Student: The target is a Rieske domain-containing protein from Albugo, with this sequence: MNNEPEGTEPAATLWFDSGLTVQDITEASHCMPQYEFGVTGTKRIKATSQSQRIGKCVTVNDVQVGIIKYDGKVYCIRNACPHQKAPLHLGDIEEINGVLCISCPRHHWPFALETGKCMIGVDLTAECFPVQLRKRRDGKHTLHIGFEALEKSTFCNENF

The starting design is a 63-residue minibinder: MYILEVRARDLARAEEAVRRLGLRLIYIGDRQFAALRDLEQLQEYIDIAHELGGIRYRLVAEQ

Computed backbone of the complex, before any changes:
């Protein structure tokens, strides 16, 4: 068995248009890194020191998500940090042991953008959502966010 | 089958969304519902409702 979720399907995914295109998301890998500490040379892209916003926060299917683009790949993560709900899209981008992470802006806990796993050994996971790029007639690509079809929380519209 | 409860300030929009799928809204009192055949039709509904705007929905039953 691998580390992927093991449900009896239906891993059927419903896709929701985020209202954003790939071009709306700043390419974080093009931003100048800043080093925070000593001789390790750890690179960090500071969300607050950039001339433009690195992460985007949008509501998709009534879920607030943070969206990051790095090296052409788009990541989507539940915006509320699983620790204490800080807005993850405001976090710095850093690479820890070859793993691309977003660091919570409040307590600086790093979460892997691929898996949501907290990299400091705490058993917390930030929920990640699959992203699908769909080509539009004008050549731009819209971002669609995937949600599991049978989870009632995915369809719980508090403002319904 | 998926049963959605549907709300819209302009019910003509809600009717149009289901009409594009060959369906009609189901009225029970002051509430409106759409009965969608399968996940494919549910996905089509989601796309149409987003395109039209002003339509809110929730899943109330699944079979």
């Amino acid at each position: 068995m691998n580390n992927e979720p093991e449900g009896t399907e239906p891993a059927a995914t419903l896709w929701f248009d985020s209202g954003l295109t790939v071009q709306d998301i700043t390419e974080a890998s093009h931003c100048m890194p800043q080093y925070e500490f000593g001789v390790t040379g750890t690179k960090r892209i500071k969300a607050t020191s950039q001339s433009q916003r690195i992460g985007k926060c949008v509501t998709v299917n009534d879920v607030q998500v943070g969206i990051i683009k790095y090296d052409g790949k788009v990541y989507c993560i539940r915006n509320a940090c699983p620790h204490q709900k800080a807005p993850l899209h405001l976090g710095d981008i850093e690479e820890i042991n070859g793993v691309l992470c977003i660091s919570c802006p409040r307590h600086h806990w790093p979460f892997a953008l691929e898996t949501g796993k907290c990299m400091i050994g705490v058993d917390l996971t930030a929920e990640c959502f699959p992203v699908q790029l769909r080509k539009r007639r004008d050549g731009k690509h819209t971002l669609h966010i995937g949600f599991e079809a049978l989870e009632k929380s995915t369809f719980c519209n508090e403002n319904f | 089958m998926y049963i959605l409860e549907v709300r819209a300030r302009d019910l003509a929009r809600a009717e149009e969304a289901v009409r594009r799928l060959g369906l009609r809204l189901i009225y029970i009192g002051d509430r409106q519902f759409a009965a969608l055949r399968d996940l494919e039709q549910l996905q089509e509904y989601i796309d149409i409702a987003h395109e039209l705007g002003g339509i809110r929905y929730r899943l109330v039953a699944e079979q």

How does it sit on the target?

Tutor: It uses a helix and a sheet. On the binder's second helix, L39, L42 and I46 gather around target L14, and I46 also reaches target F16. Binder Q43 lies against target W15 and hydrogen-bonds to its backbone. From the binder's first and fourth strands, E5, R7, R56 and R58 all meet target F160. All structures and binding outcomes here are computed predictions, and none comes from an assay.

Student: Binder L39 rests on target L14, H50 grazes target D17, and R56 lies against target F160. Is L39V+H50E+R56K worth making?

Tutor: Probably, yes. A gain in binding is predicted, and this candidate becomes the current lead. V39 touches target A12 and L14, E50 hydrogen-bonds to the backbone of target D17 despite their like charges, and K56 spans target F155 and F160. The pose shifts: binder R7 gains target F155 but loses its hydrogen bond to F160, which binder E5 and R58 also leave. Engaging both aromatic rings may help, though no single mutation can take the credit.

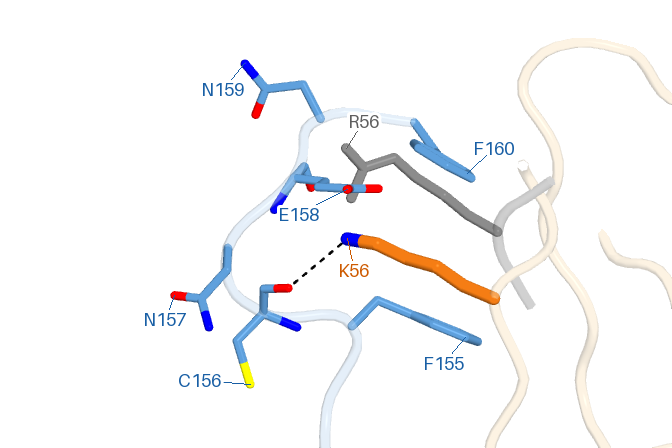
R56K is shown near target F155, E158 and F160, with the old side chain gray, the new one orange and target residues blue. Only one of the repeated predictions is pictured each time, with dashes for its possible hydrogen bonds; a bond that most other predictions lack is treated as absent in the text.

Student: Binder Q32, on the third strand, has no lasting contact with the target. Assess whether Q32R damages binding.

Tutor: It does; predicted binding suffers badly, and the lead stays. The candidate cannot be placed reliably on the target, and the contacts don't explain why.

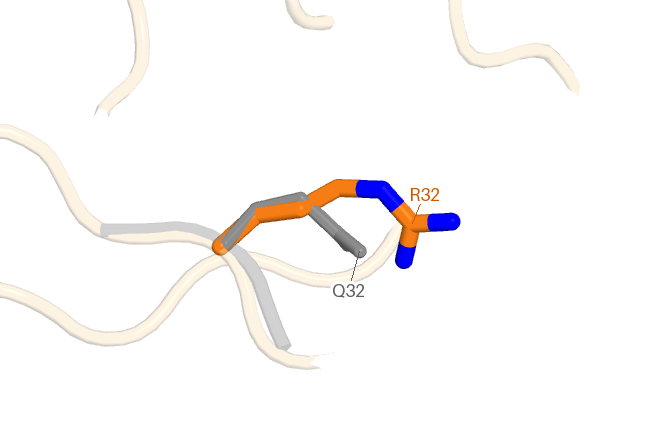
Q32R is laid onto the earlier design's pose, with no target residue close enough to draw.

Student: Binder L4, on the first strand, brushes target L150. I46 sits on target L14 and F16, and K56 on target F155 and F160. Summarise the binding consequence of L4I+I46F+K56L.

Tutor: Greatly reduced binding is predicted, so these mutations are dropped. No dependable pose emerges. A phenylalanine at 46 might crowd the helix against the target, but its effect cannot be separated from the others.

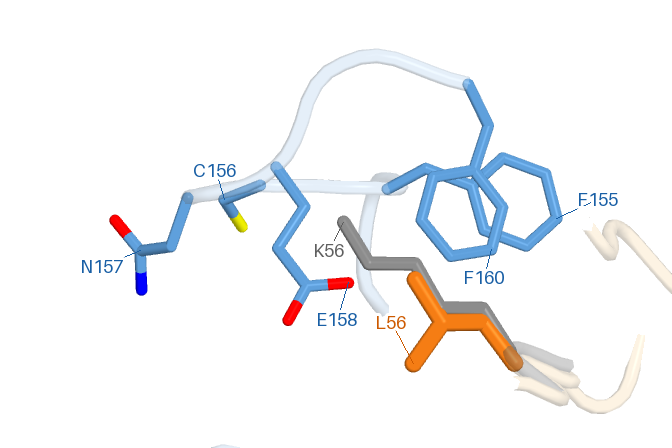
K56L is overlaid on the earlier pose near target F155, E158 and F160.

Student: Binder M1 and R24 are in loops, A34 is on the third strand and E62 on the fourth, none steadily touching the target. Describe how M1P+R24E+A34V+E62Q binds compared with the current lead.

Tutor: It is predicted to bind more tightly and takes over as lead. The new residues also stay off the interface, while binder I46 loses touch with target L14. Those contacts don't explain the gain. Valine suits strands, so an effect on the binder's own fold is one possibility.

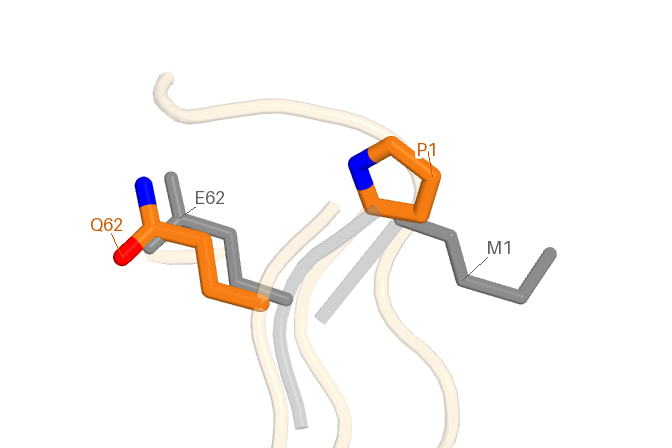
E62Q and M1P are shown, with no target residue near enough to draw.

Student: Binder Y27, on the second strand, also makes no regular target contact. Does binding get worse or better with Y27R?

Tutor: Better, according to the prediction, and Y27R is carried forward. R27 doesn't engage the target either, but binder L42 now reaches target L150. That added hydrophobic contact suggests an indirect benefit.

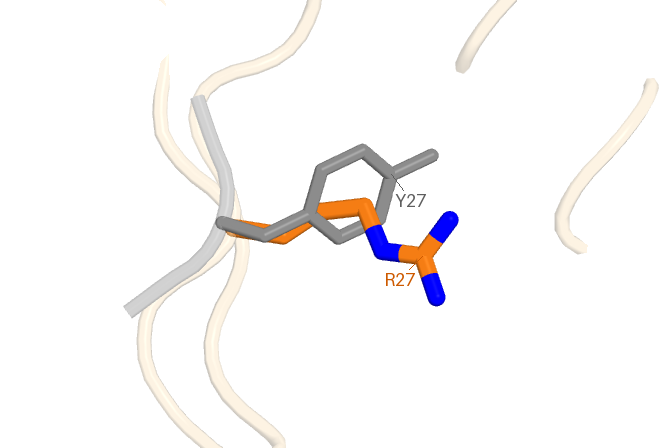
Y27R is shown, with no target residue within drawing range.

Student: In the current lead, binder R58 lies along target S153, T154 and F155 and hydrogen-bonds to the S153 backbone. Would R58Q be worth it?

Tutor: Probably not; binding is predicted to fall steeply, so R58 stays. Q58 keeps target F155 and bonds to the T154 backbone instead. Binder I46 regains target L14, but K56 loses target F155. The shorter glutamine probably cannot cover this target loop as arginine does.

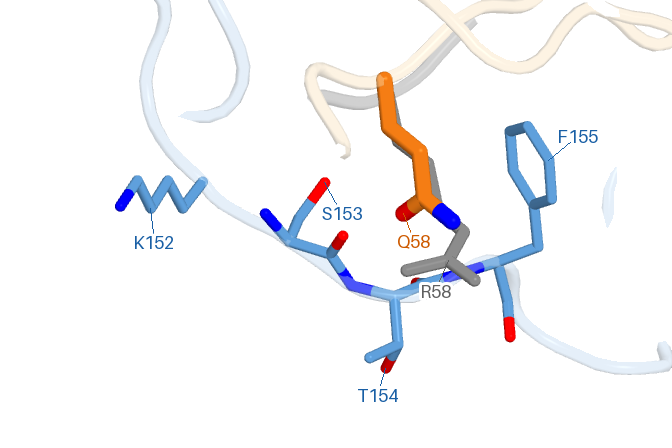
R58Q is shown beside target K152, S153, T154 and F155.

Student: Binder I46 now rests against target F16. Assess whether I46W harms binding.

Tutor: It does; modelled binding suffers severely, and the lead is unchanged. There is no trustworthy pose to inspect. Tryptophan is hydrophobic too, but its broad ring may not fit where the compact, branched isoleucine meets the target's strand.

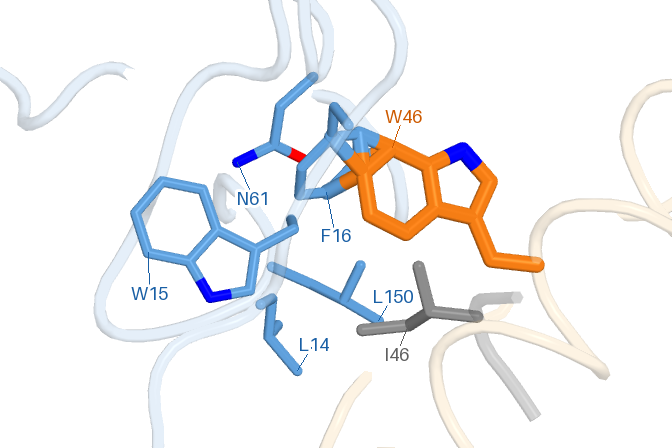
I46W is shown with target L14, W15, F16, N61 and L150.

Student: Binder K56 touches target F155, E158 and F160. Summarise what K56L alone does to binding.

Tutor: Essentially unaltered binding is predicted, and the lead keeps K56. L56 holds on to target F155 and F160 and gives up E158. This suggests that a hydrocarbon chain against the rings matters more here than a positive charge. It also points toward L4I or I46F in the earlier loss, though the lead has changed since then.

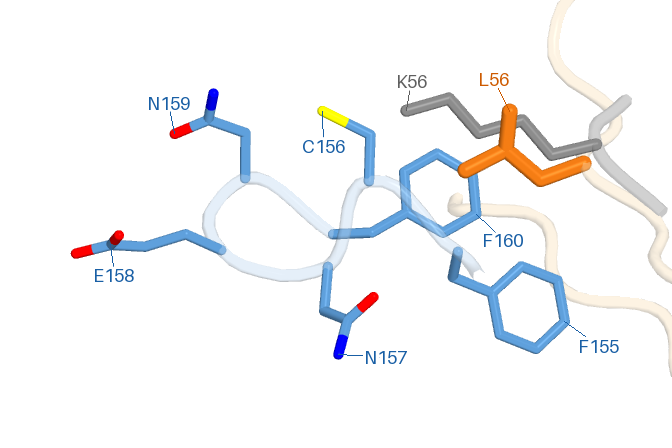
K56L is shown near target F155, E158, N159 and F160.

Student: Binder V39 meets target A12 and L14. E50 touches target F16 and D17, bonding to the D17 backbone, and K56 contacts target F155, E158 and F160. How does V39R+E50D+K56R bind compared with the current lead?

Tutor: It is expected to bind far more weakly and is set aside. R39 adds hydrogen bonds to the backbones of target A12 and E148. However, D50 loses target F16, R56 loses target E158, and binder R58 no longer nestles against target S153. The lost packing may outweigh the new bonds, but no mutation is isolated.

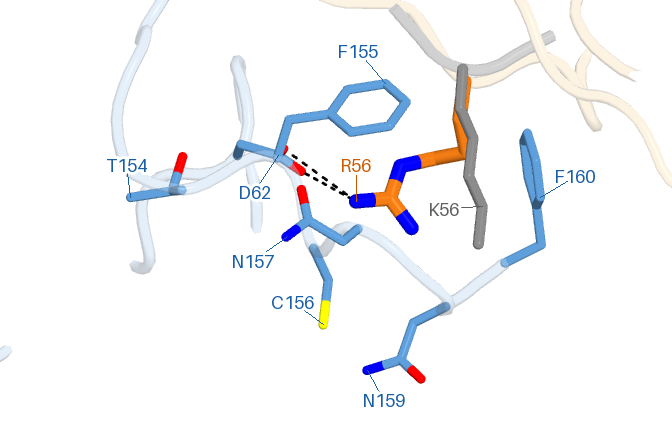
K56R is shown among target residues including D62, F155 and F160.

Student: Binder I55, on the fourth strand, only skims target F160. Can you tell me whether binding gets worse or better with I55Q?

Tutor: Much worse, the prediction says, so I55 remains. The candidate's placement is uncertain, and so faint a contact hardly explains the loss. Isoleucine may instead support the strand that carries binder K56 and R58.

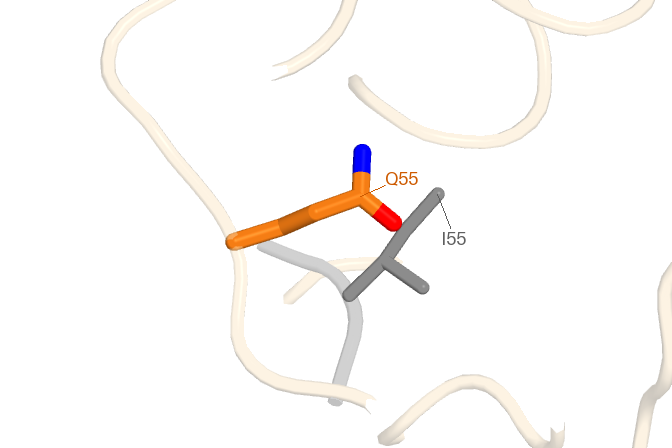
I55Q is shown, with no target residue close enough to include.

Student: Back to binder R58, with its bond to the target S153 backbone and its contacts from S153 to F155. Is R58L worthwhile?

Tutor: Probably not; a large fall in binding is predicted, and the lead stands. L58 still touches target T154 and F155, but its side chain cannot hydrogen-bond. A new salt bridge between binder R7 and target E158 doesn't make up the difference. As with glutamine, losing target S153 is a likely cause.

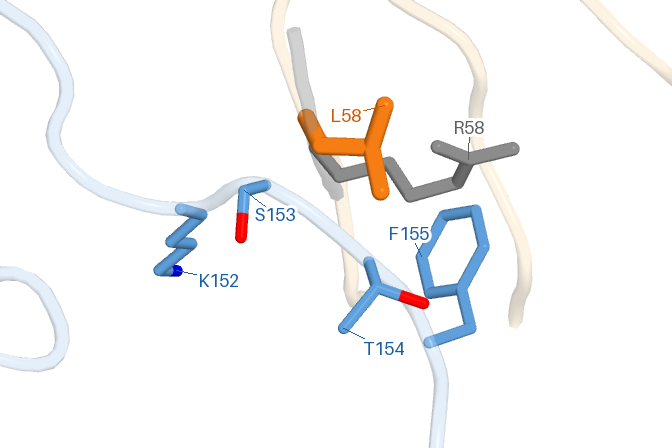
R58L is shown next to target K152, S153, T154 and F155.

Student: Binder E5 leans on target F155, and I46 on target F16. L59, on the fourth strand, touches target L150 and shares a backbone-to-backbone hydrogen bond with target K152. Assess whether E5D+I46M+L59F damages binding.

Tutor: It does; computed binding drops sharply, and none of these is kept. No reliable arrangement of the complex appears. Each mutation preserves the general chemistry but changes length or shape, so a close fit probably matters at one or more of these sites.

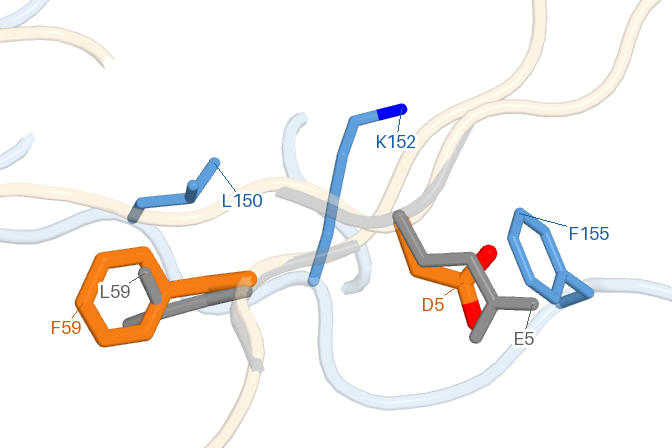
L59F and E5D are laid onto the earlier pose beside target L150, K152 and F155.

Student: Binder L42 sits against target L14 and L150, and R58 runs along target S153 to F155. Summarise the effect of L42D+R58T.

Tutor: Strongly reduced binding is predicted, leaving the lead as it is. With no credible pose, the reasons are inferences: aspartate would put a charge against leucines, and threonine lacks arginine's reach. Either could be responsible.

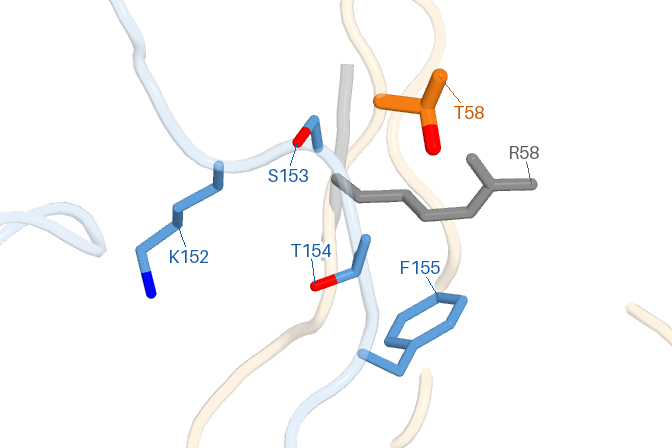
R58T is overlaid on the earlier pose near target K152 through F155.

Student: Take binder R58 alone again, bonded to target S153 and touching T154 and F155. Describe how R58P binds relative to the current lead.

Tutor: It binds far more weakly in the prediction and is not retained. Its position on the target is unresolved. Proline cannot supply arginine's side-chain hydrogen bond, and it may also distort the strand just where binder L59 pairs with target K152.

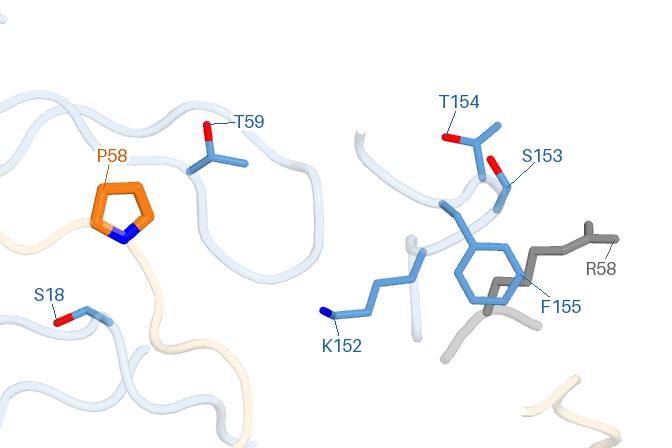
R58P is placed on the earlier pose with target S18, T59 and K152 through F155.

Student: Binder A8, on the first strand, grazes target F160, and D47, on the second helix, lightly touches target W15 and R134. K56 meets target F155, E158 and F160. Is binding worse or better with A8N+D47A+K56E?

Tutor: Far worse is the expectation, so the lead holds. The candidate has no well-defined pose. Glutamate at 56 might repel target E158, which neutral leucine would not, but the other mutations could also contribute.

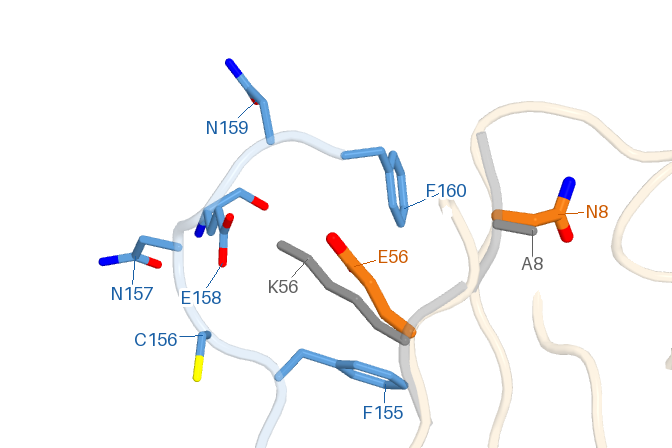
K56E and A8N are superimposed on the earlier pose near target F155, E158 and F160.

Student: Binder L21, on the first helix, and Y45, on the second, make no persistent target contact. Is L21A+Y45F worth it?

Tutor: Probably, yes. Binding is predicted to improve, and this becomes the current lead. Neither A21 nor F45 engages the target, so the contacts offer no explanation. A change in the binder's internal packing is possible.

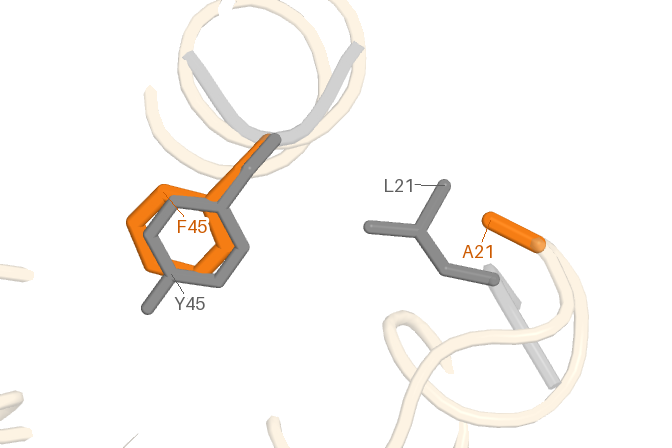
L21A and Y45F are shown, with no target residue near enough to appear.

Student: Binder E5 touches target F155, and R7 both F155 and F160. E50 lies on target F16 and D17 and bonds to the D17 backbone. Assess whether E5F+R7I+E50M damages binding.

Tutor: It does; predicted binding suffers heavily, and the lead is kept. F5 still meets target F155, but I7 retains only target F160, and M50 touches target D17 without the hydrogen bond or the F16 contact. Binder Y57 also loses target K152, and R58 lets go of target S153. These more hydrophobic residues seem to unsettle the wider interface, though their separate roles are unknown.

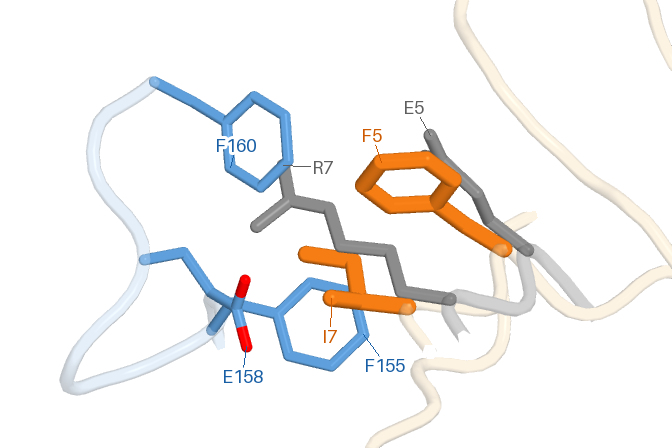
R7I and E5F are shown with target F155, E158 and F160.

Student: Which design is best overall?

Tutor: The current lead, carrying M1P+L21A+R24E+Y27R+A34V+L39V+Y45F+H50E+R56K+E62Q. It is predicted to bind far better than the starting design, and its interface is modelled with confidence. Its sequence is: PYILEVRARDLARAEEAVRRAGLELIRIGDRQFVALRDVEQLQEFIDIAEELGGIKYRLVAQQ

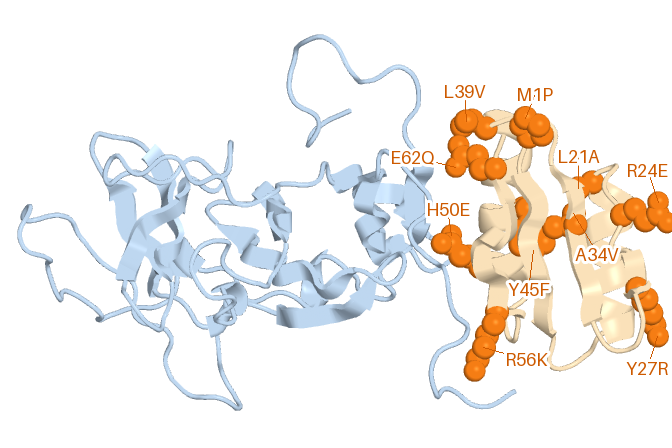
The whole final complex is shown with the target pale blue, the binder pale orange and side chains that differ from the start as orange spheres.

Student: What does this target want from a binder?

Tutor: The predictions favor covering two stretches. Along target A12 to D17, the binder's helix offers aliphatic side chains: V39 on A12, L42 on L14 and I46 on F16. Beside them, the long polar side chains of binder Q43 and E50 hydrogen-bond to the backbones of target W15 and D17.

Along target L150 to F160, binder L59 rests on L150 and pairs with the K152 backbone, while binder Y57 leans on K152. Binder E5, R7, R9 and K56 between them cover the rings of target F155 and F160, and K56 also bonds to the target N159 backbone. Position 56 accepts lysine or leucine. Position 58 favors arginine over glutamine, leucine and proline, apparently because it both lies along the loop and bonds to target S153.

The predictions argue against replacing binder R58, and against I46W, I55Q and Q32R. Acidic residues at 42 or 56 and hydrophobic replacements at 5, 7 and 50 also look unfavorable, though they appear only in combinations. Several predicted gains come from positions with no direct target contact, so the rest of the binder deserves attention too.